Side-chain swaps in a minibinder against the TrpR-like protein YerC/YecD

The starting design was a 92-residue helical minibinder that lay against its target, the bacterial TrpR-like protein YerC/YecD, using its second and third helices. Every structure and outcome described here was computed, and none was measured in an experiment.

Target sequence: MAESVTEPRVGGPEDVMALCEALLTLRDGEEMRRFLRDLTTPGEMQALAERWRVARLLAEGEKSYREISADTGVSTTTVTRVARFLTQEEHQGYRLVLDRLKEQG

Starting binder sequence: QSEAEELLREAMAFFERLLKRAGGGNEDEALEALDAFDRGFQERVRNDPGLSEEMKERILDVFLKMIVEIVEEIEEFFKERREERRERRERQ

This is the structural model for those sequences.
């Protein structure tokens, strides 16, 4: 309780990893939806779903950024940010999941 | 067209103000402001009865290039600030 507070008290790397481990206990999409719903506001959940939809559309490679924005209602700013995450070597989370989903098809 | 130029000048003025403010603020605020402007600008252009469909397309193409550049500038600026802060902490 008498610890120095020089960094954020919660939400740092250890708390992020604990969240990731909690997610890994979930067995199917219904359990995942329930947990994500408890974690988020409706707006936060919508934003997550929008980014994932944009990532899928970008990976298909058939539509321009503008077309994706028009079709989804998501801003060009968000489309641009998702596109940068798809190509940046540091993260690659979208690409990891997209690749696994392609293996199932 | 004169209307197209006015719209793009307005966008440029917004981006200049946004970048000036980014140096004194935080990344989330800058990107949220950009997102809100982006949504509003595209809606204004799409619904503008004085613009042909061809001109709307041209304006939005130019606007997209601006958005790509501004997003990159904001994200790189704040990435550098985070790296500088981490390096200072590690030296202390």

Binder helix 2 faced the spot where a target loop runs through Ser75 into a helix beginning at Thr76. There the binder's Asp35, Asp38 and Gln42 made hydrogen bonds, while Leu31, Leu34 and Arg39 added packing. On helix 3, Leu64, Ile67, Val68 and Val71 covered a patch formed by the target's Tyr65, Thr76, Thr77 and Thr80. Acidic binder residues flanked them, with Glu57 and Asp61 pairing with target Arg66, and Glu75 and Glu76 sharing target Arg81 and Arg84.

Each design added one or two swaps to the baseline, meaning the best design up to that point, and was compared with it. Swaps always refer to binder positions.

1. V71E/E76W, both on helix 3, weakened predicted binding. Val71 had rested on the target's Thr80, and Glu76 had formed a salt bridge with its Arg84. The new complex could not be modelled with confidence. Putting a charge at a packed position and removing an ion pair are both plausible costs, but their shares are unknown. The starting design remained the baseline.

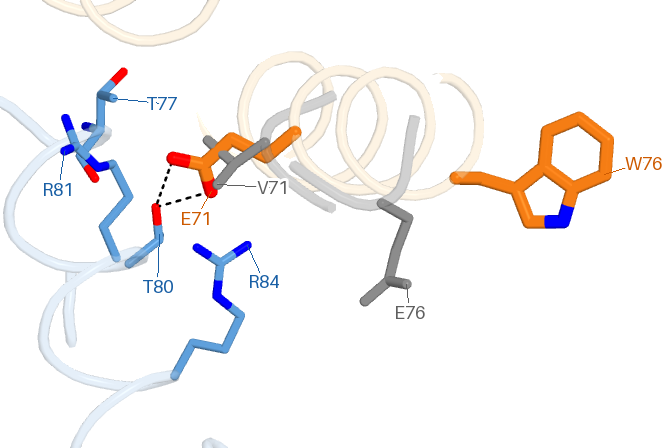
V71E/E76W near target Thr77, Thr80, Arg81 and Arg84, with old side chains in gray, new ones in orange and target residues in blue. Here and below, any dashes link polar atoms that lie close in one sampled model; some don't hold up in repeat predictions, and the text doesn't count them.

2. With L34K/L64Y, predicted affinity decreased sharply. Leu34 on helix 2 had lain against target Thr77, and Leu64 on helix 3 against Tyr65 and Thr76. No reliable placement emerged for this design. A lysine's charge may be hard to bury, and a tyrosine may need more room than a leucine, but neither was tested alone. Both swaps were dropped.

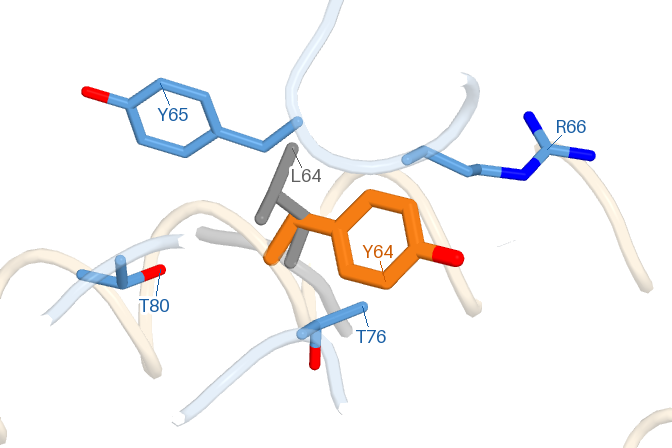
L64Y beside the target's Tyr65, Arg66, Thr76 and Thr80.

3. The predicted effect of D38Q/R89G was strongly negative. Asp38 on helix 2 had hydrogen-bonded to the backbone of target Thr76 and Thr77 and to the Thr77 side chain, whereas Arg89, late in helix 3, had only grazed target Glu7. The new binding geometry was uncertain. Asp38 had more to lose, though glycine can also loosen a helix, and the pair was discarded.

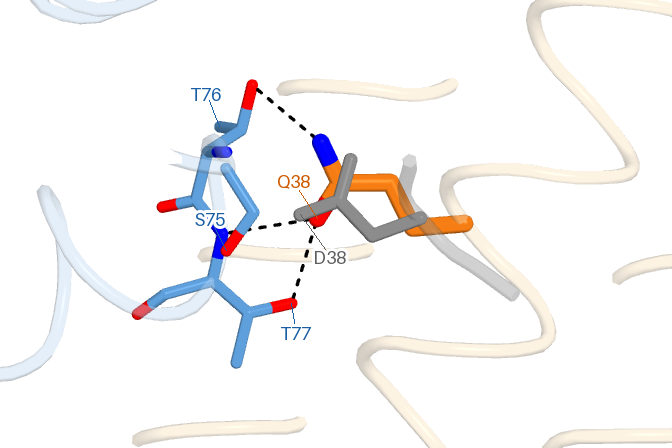
D38Q with target Ser75, Thr76 and Thr77.

4. D38Q alone was predicted to be very harmful, so the previous loss did not require the glycine. Again the binder found no dependable position on the target. The first turn of a helix exposes backbone NH groups that suit a small, negatively charged acceptor, and Asp38 had probably served that role at target Thr76 and Thr77. Glutamine is both longer and neutral. The aspartate stayed.

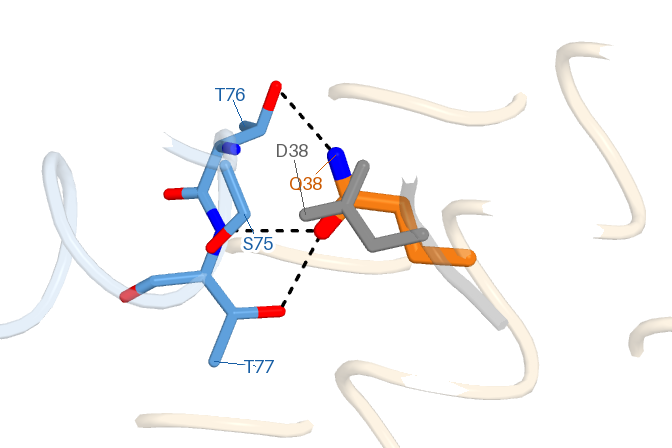
Position 38 in D38Q, alongside the target's Ser75, Thr76 and Thr77.

5. Predicted affinity increased with D35N/E83R. On helix 2, Asp35 had hydrogen-bonded to target Ser75 and Thr78. Asn35 kept the Ser75 bond and leaned on Thr77 instead. Nearby, binder Asp38 gained a hydrogen bond to Thr76, although it, Leu64 and Ile67 all lost packing against that residue. Position 83 on helix 3 made no lasting contact as either glutamate or arginine. A neutral amide may sit more comfortably beside Asp38 than a second acid, but the credit cannot be divided between the swaps. This design became the baseline.

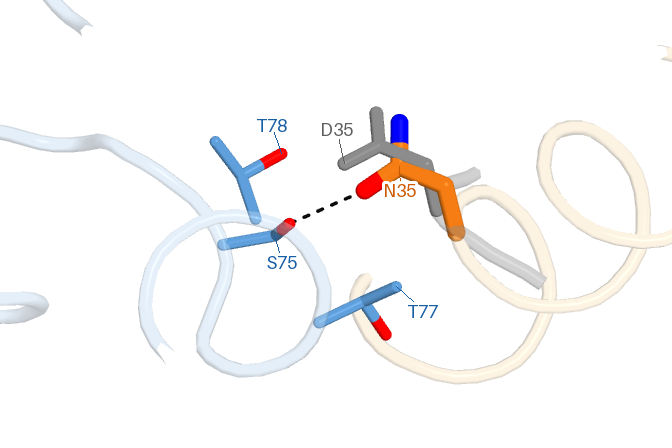
D35N next to target Ser75, Thr77 and Thr78.

6. L31W, on helix 2, strengthened predicted binding. Leucine had touched only the target's Arg81, while tryptophan spanned Arg81 and Thr77. A broad aromatic ring is a good partner for an arginine side chain, which probably helped. Binder Asn35 also picked up the hydrogen bond to Thr78, and Val71 reached Arg81. A few contacts faded, including the salt bridge from binder Glu75 to target Arg84. Trp31 joined Asn35 and Arg83 in the baseline.

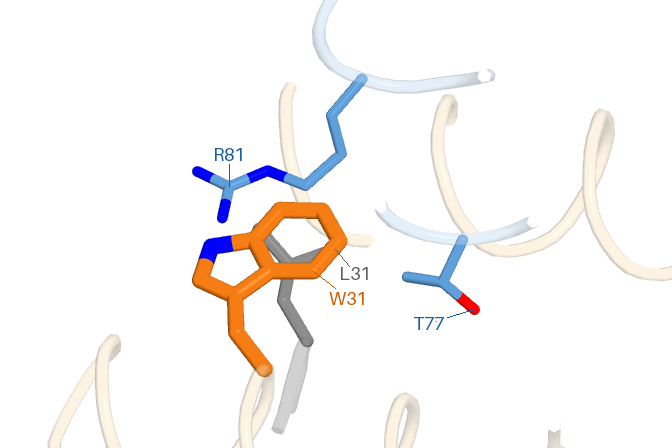
L31W with the target's Thr77 and Arg81.

7. Q42K/E72Q made predicted binding much weaker. Gln42 on helix 2 had hydrogen-bonded to target Thr76, but lysine turned to Ser69. On helix 3, Glu72 had by now formed a salt bridge with target Arg84, which glutamine reduced to simple packing. Binder Glu76 lost its bridge to Arg84 as well, and Glu75 switched from Arg81 to Arg84. Both swaps made the binder more positive opposite an arginine-rich surface, a likely disadvantage. Neither was kept.

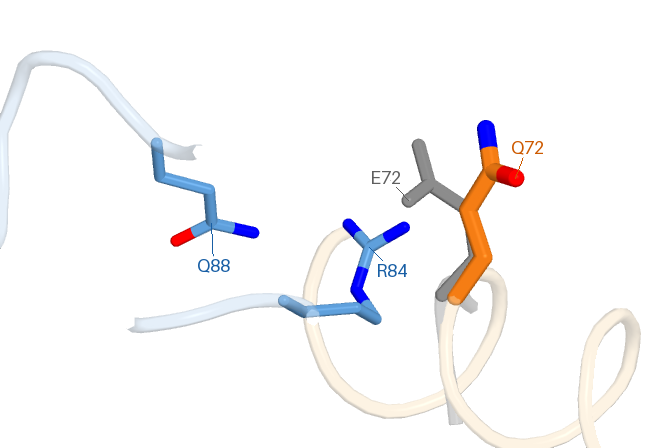
E72Q near target Arg84 and Gln88.

8. D38Q, now made in the Trp31 baseline, brought a large decrease in predicted affinity. Asp38 had been bonding to both the backbone and the side chains of target Thr76 and Thr77, and with glutamine no trustworthy complex was obtained. The earlier gains on helix 2 evidently could not stand in for this aspartate, and the baseline was unchanged.

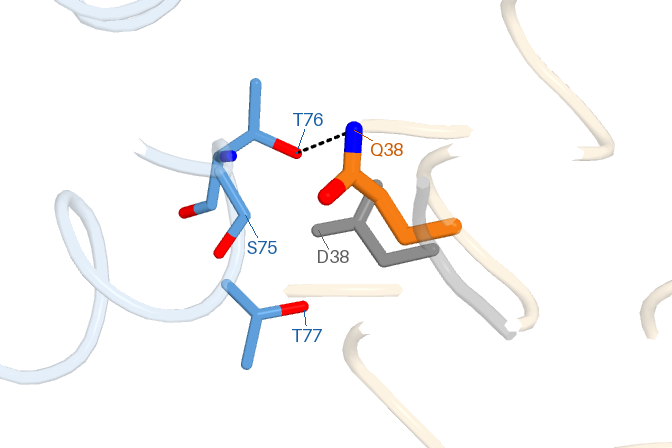
The D38Q swap, shown with target Ser75, Thr76 and Thr77.

9. For N35A/D38Q, the predicted effect was heavily negative. Asn35 had hydrogen-bonded to target Ser75 and Thr78, which alanine's methyl group cannot do, and Asp38 had held the two threonines between them. The binder's placement was again unresolved. Since D38Q was so damaging by itself, this rejected design said little about Ala35.

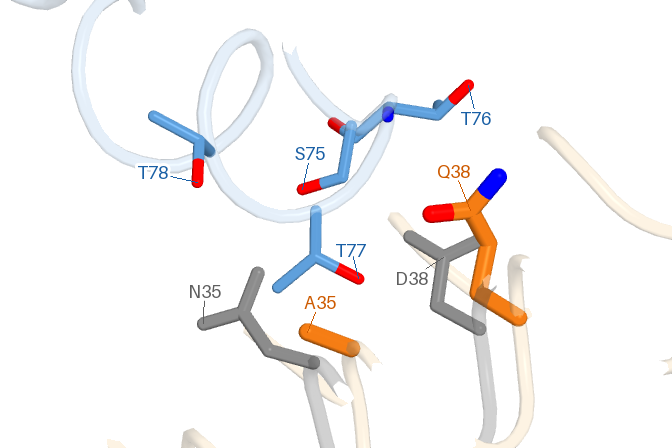
N35A/D38Q facing the target's Ser75, Thr76, Thr77 and Thr78.

10. W31E/L64S was predicted to be severely harmful. Glu31 made a salt bridge with target Arg81, as did binder Glu27, but the tryptophan's contact with Thr77 was gone. Leu64 had been pressed against target Tyr65 and Arg66, whereas the small serine only brushed Arg66 and Thr76. Binder Arg39 also let go of the target loop. The new ion pairs apparently could not make up for the loss of two large nonpolar side chains, so the baseline stood.

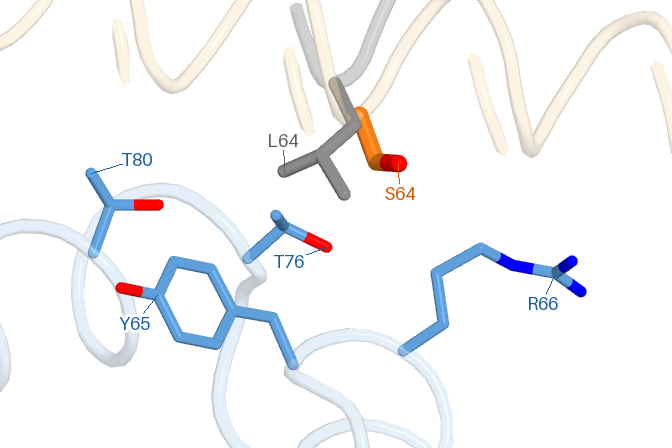
L64S among target Tyr65, Arg66, Thr76 and Thr80.

11. Predicted binding was weaker with R39S/V68R. Arg39 on helix 2 had reached the target loop, bonding to the Gly73 backbone and lying across Ser75, and serine scarcely got as far as Ser75. On helix 3, Arg68 packed against target Tyr65 and Thr80 more fully than valine had in the baseline. The lost loop contact may have outweighed that, or the new positive charge may have been unwelcome. The pair was set aside.

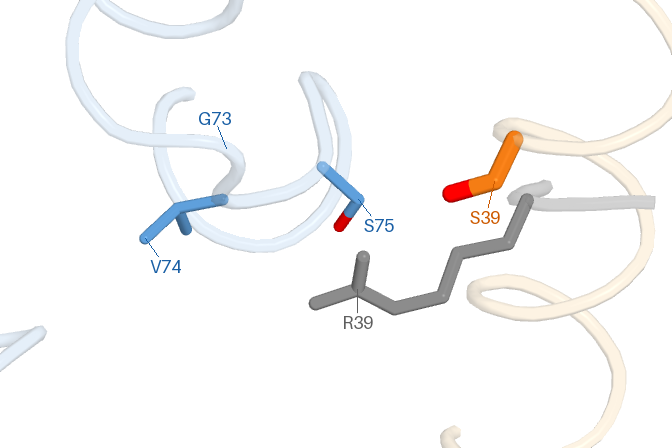
R39S by the target's Gly73, Val74 and Ser75.

12. R46T/E57L lowered predicted affinity. Arg46 on helix 2 had sat close to the like-charged target Arg66, while Glu57 on helix 3 had formed a salt bridge with it. Neither replacement kept a steady contact, and binder Leu64 slipped off Arg66 too. Any relief from removing the repulsion seems to have been smaller than the cost of these losses. Both original residues were retained.

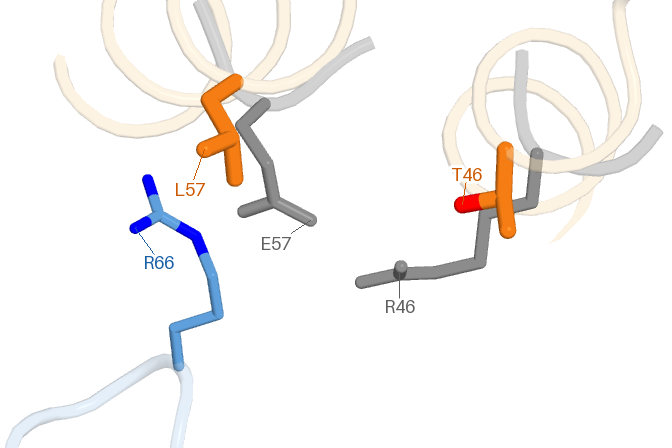
R46T/E57L around target Arg66.

13. With W31H/D38Q, predicted binding was far weaker. The binder settled in a different orientation, with both positions leaving their partners in the target's Thr76 to Arg81 stretch. His31 hydrogen-bonded to target Tyr65 and touched Arg66, while Gln38 met target Ser64 and the Tyr65 backbone. The move fits the idea that Asp38 fixes where helix 2 sits, although the smaller ring at 31 may have contributed. The design was not carried forward.

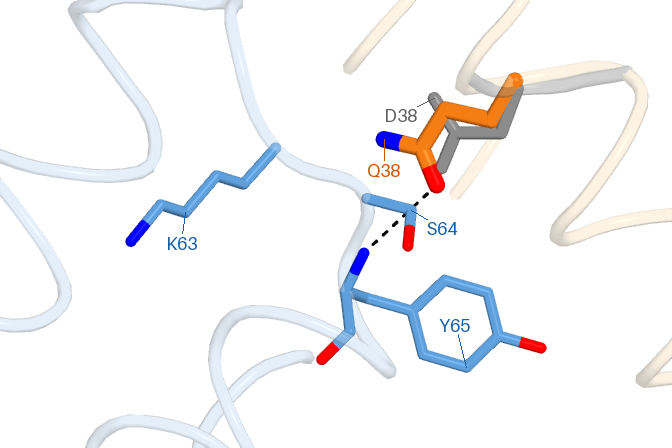
D38Q near target Lys63, Ser64 and Tyr65, with the old binder overlaid on the new pose.

14. The predicted effect of L60I/L64Y, both on helix 3, was negative. Ile60 rested on target Arg66 as leucine had. Tyr64 kept the contacts with Tyr65 and Arg66 and added Thr76, and binder Val71 reached Thr77. These contacts do not explain the decline. A rigid ring may fit awkwardly at 64, or the branched isoleucine may suit the helix less well. The baseline kept both leucines.

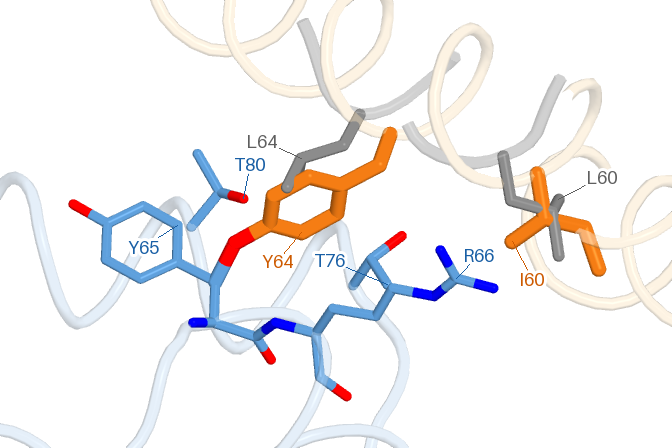
L60I/L64Y with the target's Tyr65, Arg66, Thr76 and Thr80.

15. Predicted affinity fell steeply with W31L/D38E. Returning to leucine gave up the tryptophan's contact with target Thr77. Glu38 preserved the charge and both backbone hydrogen bonds, but not the bond to the Thr76 side chain. Binder Asn35 lost Thr78 and Arg39 lost the target loop, though helix 3 gained some packing. Glutamate's extra carbon may have nudged helix 2 out of place, but undoing the helpful L31W probably accounted for part of the drop. Neither swap was adopted.

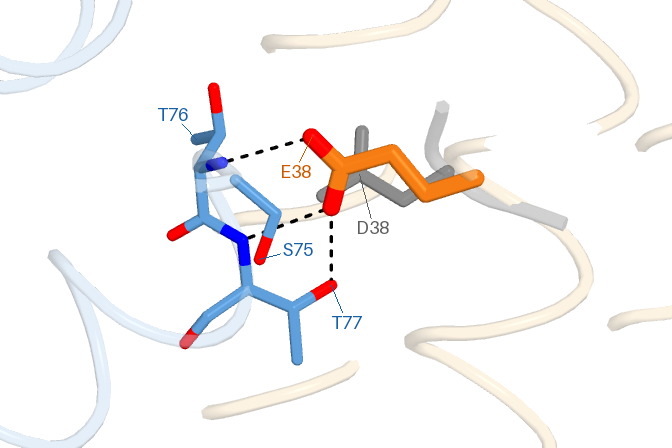
D38E beside target Ser75, Thr76 and Thr77.

16. D38S/R39K was predicted to do considerable harm. Ser38 managed a hydrogen bond to target Thr77 but none to the backbone. Lys39 still lay on Ser75, without arginine's bond to the Gly73 backbone. Binder Trp31 and Asn35 both came away from Thr77, suggesting that the hold of helix 2 had loosened more widely. Asp38 and Arg39 remained in the baseline.

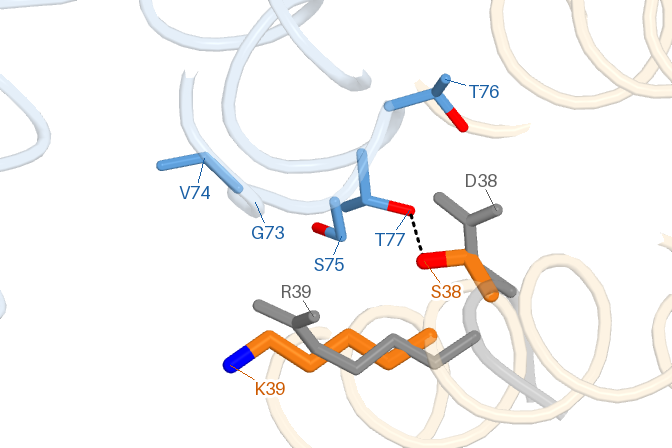
D38S/R39K along the target segment from Gly73 to Thr77.

17. D61H/L64F produced a large drop in predicted affinity. Asp61 on helix 3 had formed a salt bridge with target Arg66, a residue that histidine hardly touched. Phe64 packed on Tyr65, Arg66 and Thr76, much as tyrosine had, while binder Trp31 and Asn35 lost contacts with the target's threonines. The missing ion pair, a ring that shifted the binder, or both could have been responsible. The design was discarded.

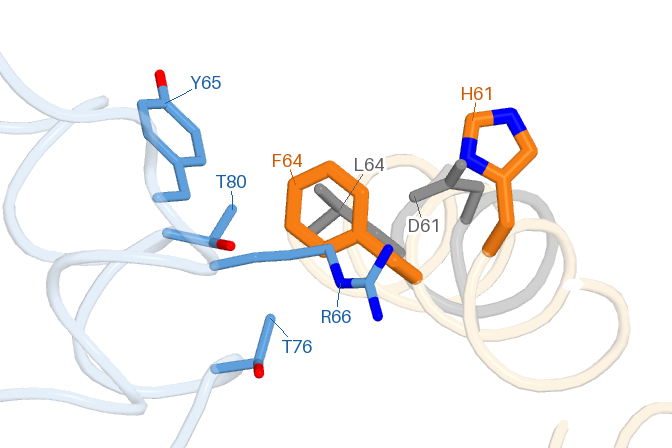
D61H/L64F near the target's Tyr65, Arg66, Thr76 and Thr80.

18. E75N/R85E, on helix 3, was predicted to be harmful. Binder Glu75 had paired with target Arg81 and packed on Arg84, despite lying near the like-charged Glu89. Asparagine kept only the packing. Arg85 had just skimmed target Val5, and glutamate made no stable contact there. Binder Trp31 also lost Thr77. The broken salt bridge seems the likeliest cause, though it was not isolated, and the baseline held.

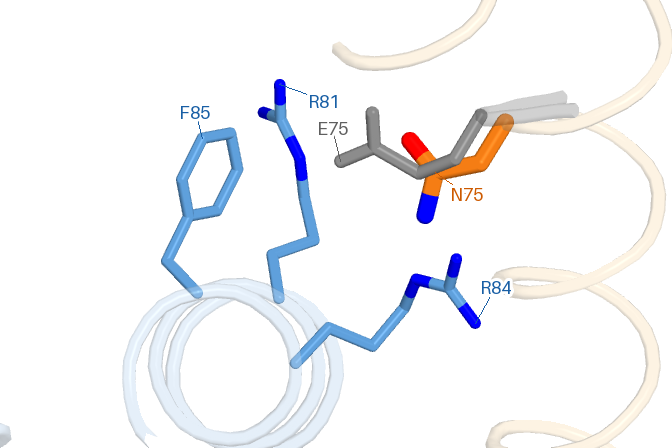
E75N with target Arg81, Arg84 and Phe85.

19. L64M/K79N, both on helix 3, increased predicted affinity. Met64 kept leucine's contacts with target Tyr65 and Arg66 and added Thr76, while binder Val68 packed against Tyr65. Tyrosine and phenylalanine had also reached Thr76 in designs that fared worse, so any benefit from methionine may lie in its flexibility. Lys79 had paired with target Glu89 but sat near the positive Arg84. Asn79 hydrogen-bonded to Glu89 without that repulsion. Either swap could have driven the gain, and both were kept.

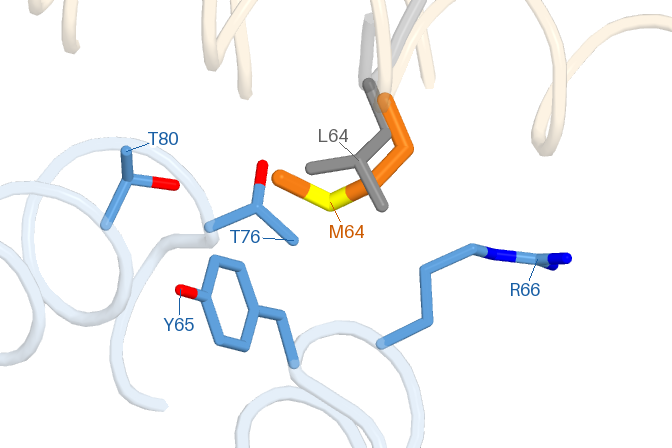
L64M alongside target Tyr65, Arg66, Thr76 and Thr80.

That last design was the best overall. It carried L31W/D35N/L64M/K79N/E83R, its interface was modelled with confidence, and its predicted binding was far stronger than that of the starting design.

Final binder sequence: QSEAEELLREAMAFFERLLKRAGGGNEDEAWEALNAFDRGFQERVRNDPGLSEEMKERILDVFMKMIVEIVEEIEEFFNERRRERRERRERQ

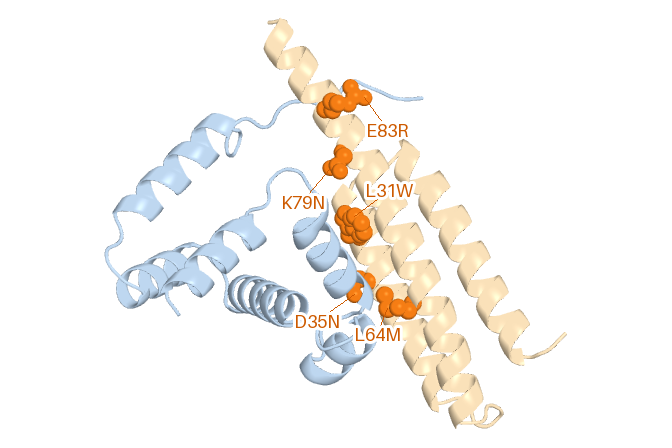
The final complex, with the target in pale blue, the binder in pale orange and the side chains that differ from the start as orange spheres.

The predictions favored, above all, an aspartate at binder position 38, where it met the start of the target helix at Thr76 and Thr77. Glutamine there was very harmful by itself, and designs with glutamate or serine also did badly, though each had a second swap. Tryptophan at 31, lying on target Arg81, was the one gain traced to a single swap. The best design completed helix 2 with Leu34 against Thr77 and three polar side chains: Asn35 bonding to Ser75, Arg39 to the Gly73 backbone and Gln42 to Thr76.

On helix 3, the predictions favored a nonpolar, non-aromatic middle, with methionine or leucine at 64 and valines at 68 and 71 covering the target surface around Tyr65 and Thr80. They also favored acids on either side, Glu57 and Asp61 for target Arg66, and Glu72, Glu75 and Glu76 near Arg81 and Arg84, with a neutral Asn79 facing target Glu89. These preferences came from paired swaps and are less certain. On that evidence, the changes to avoid are replacing Asp38, putting a ring or a small polar residue at 64, adding charge at the packed positions, and removing the acids that face the target's arginines.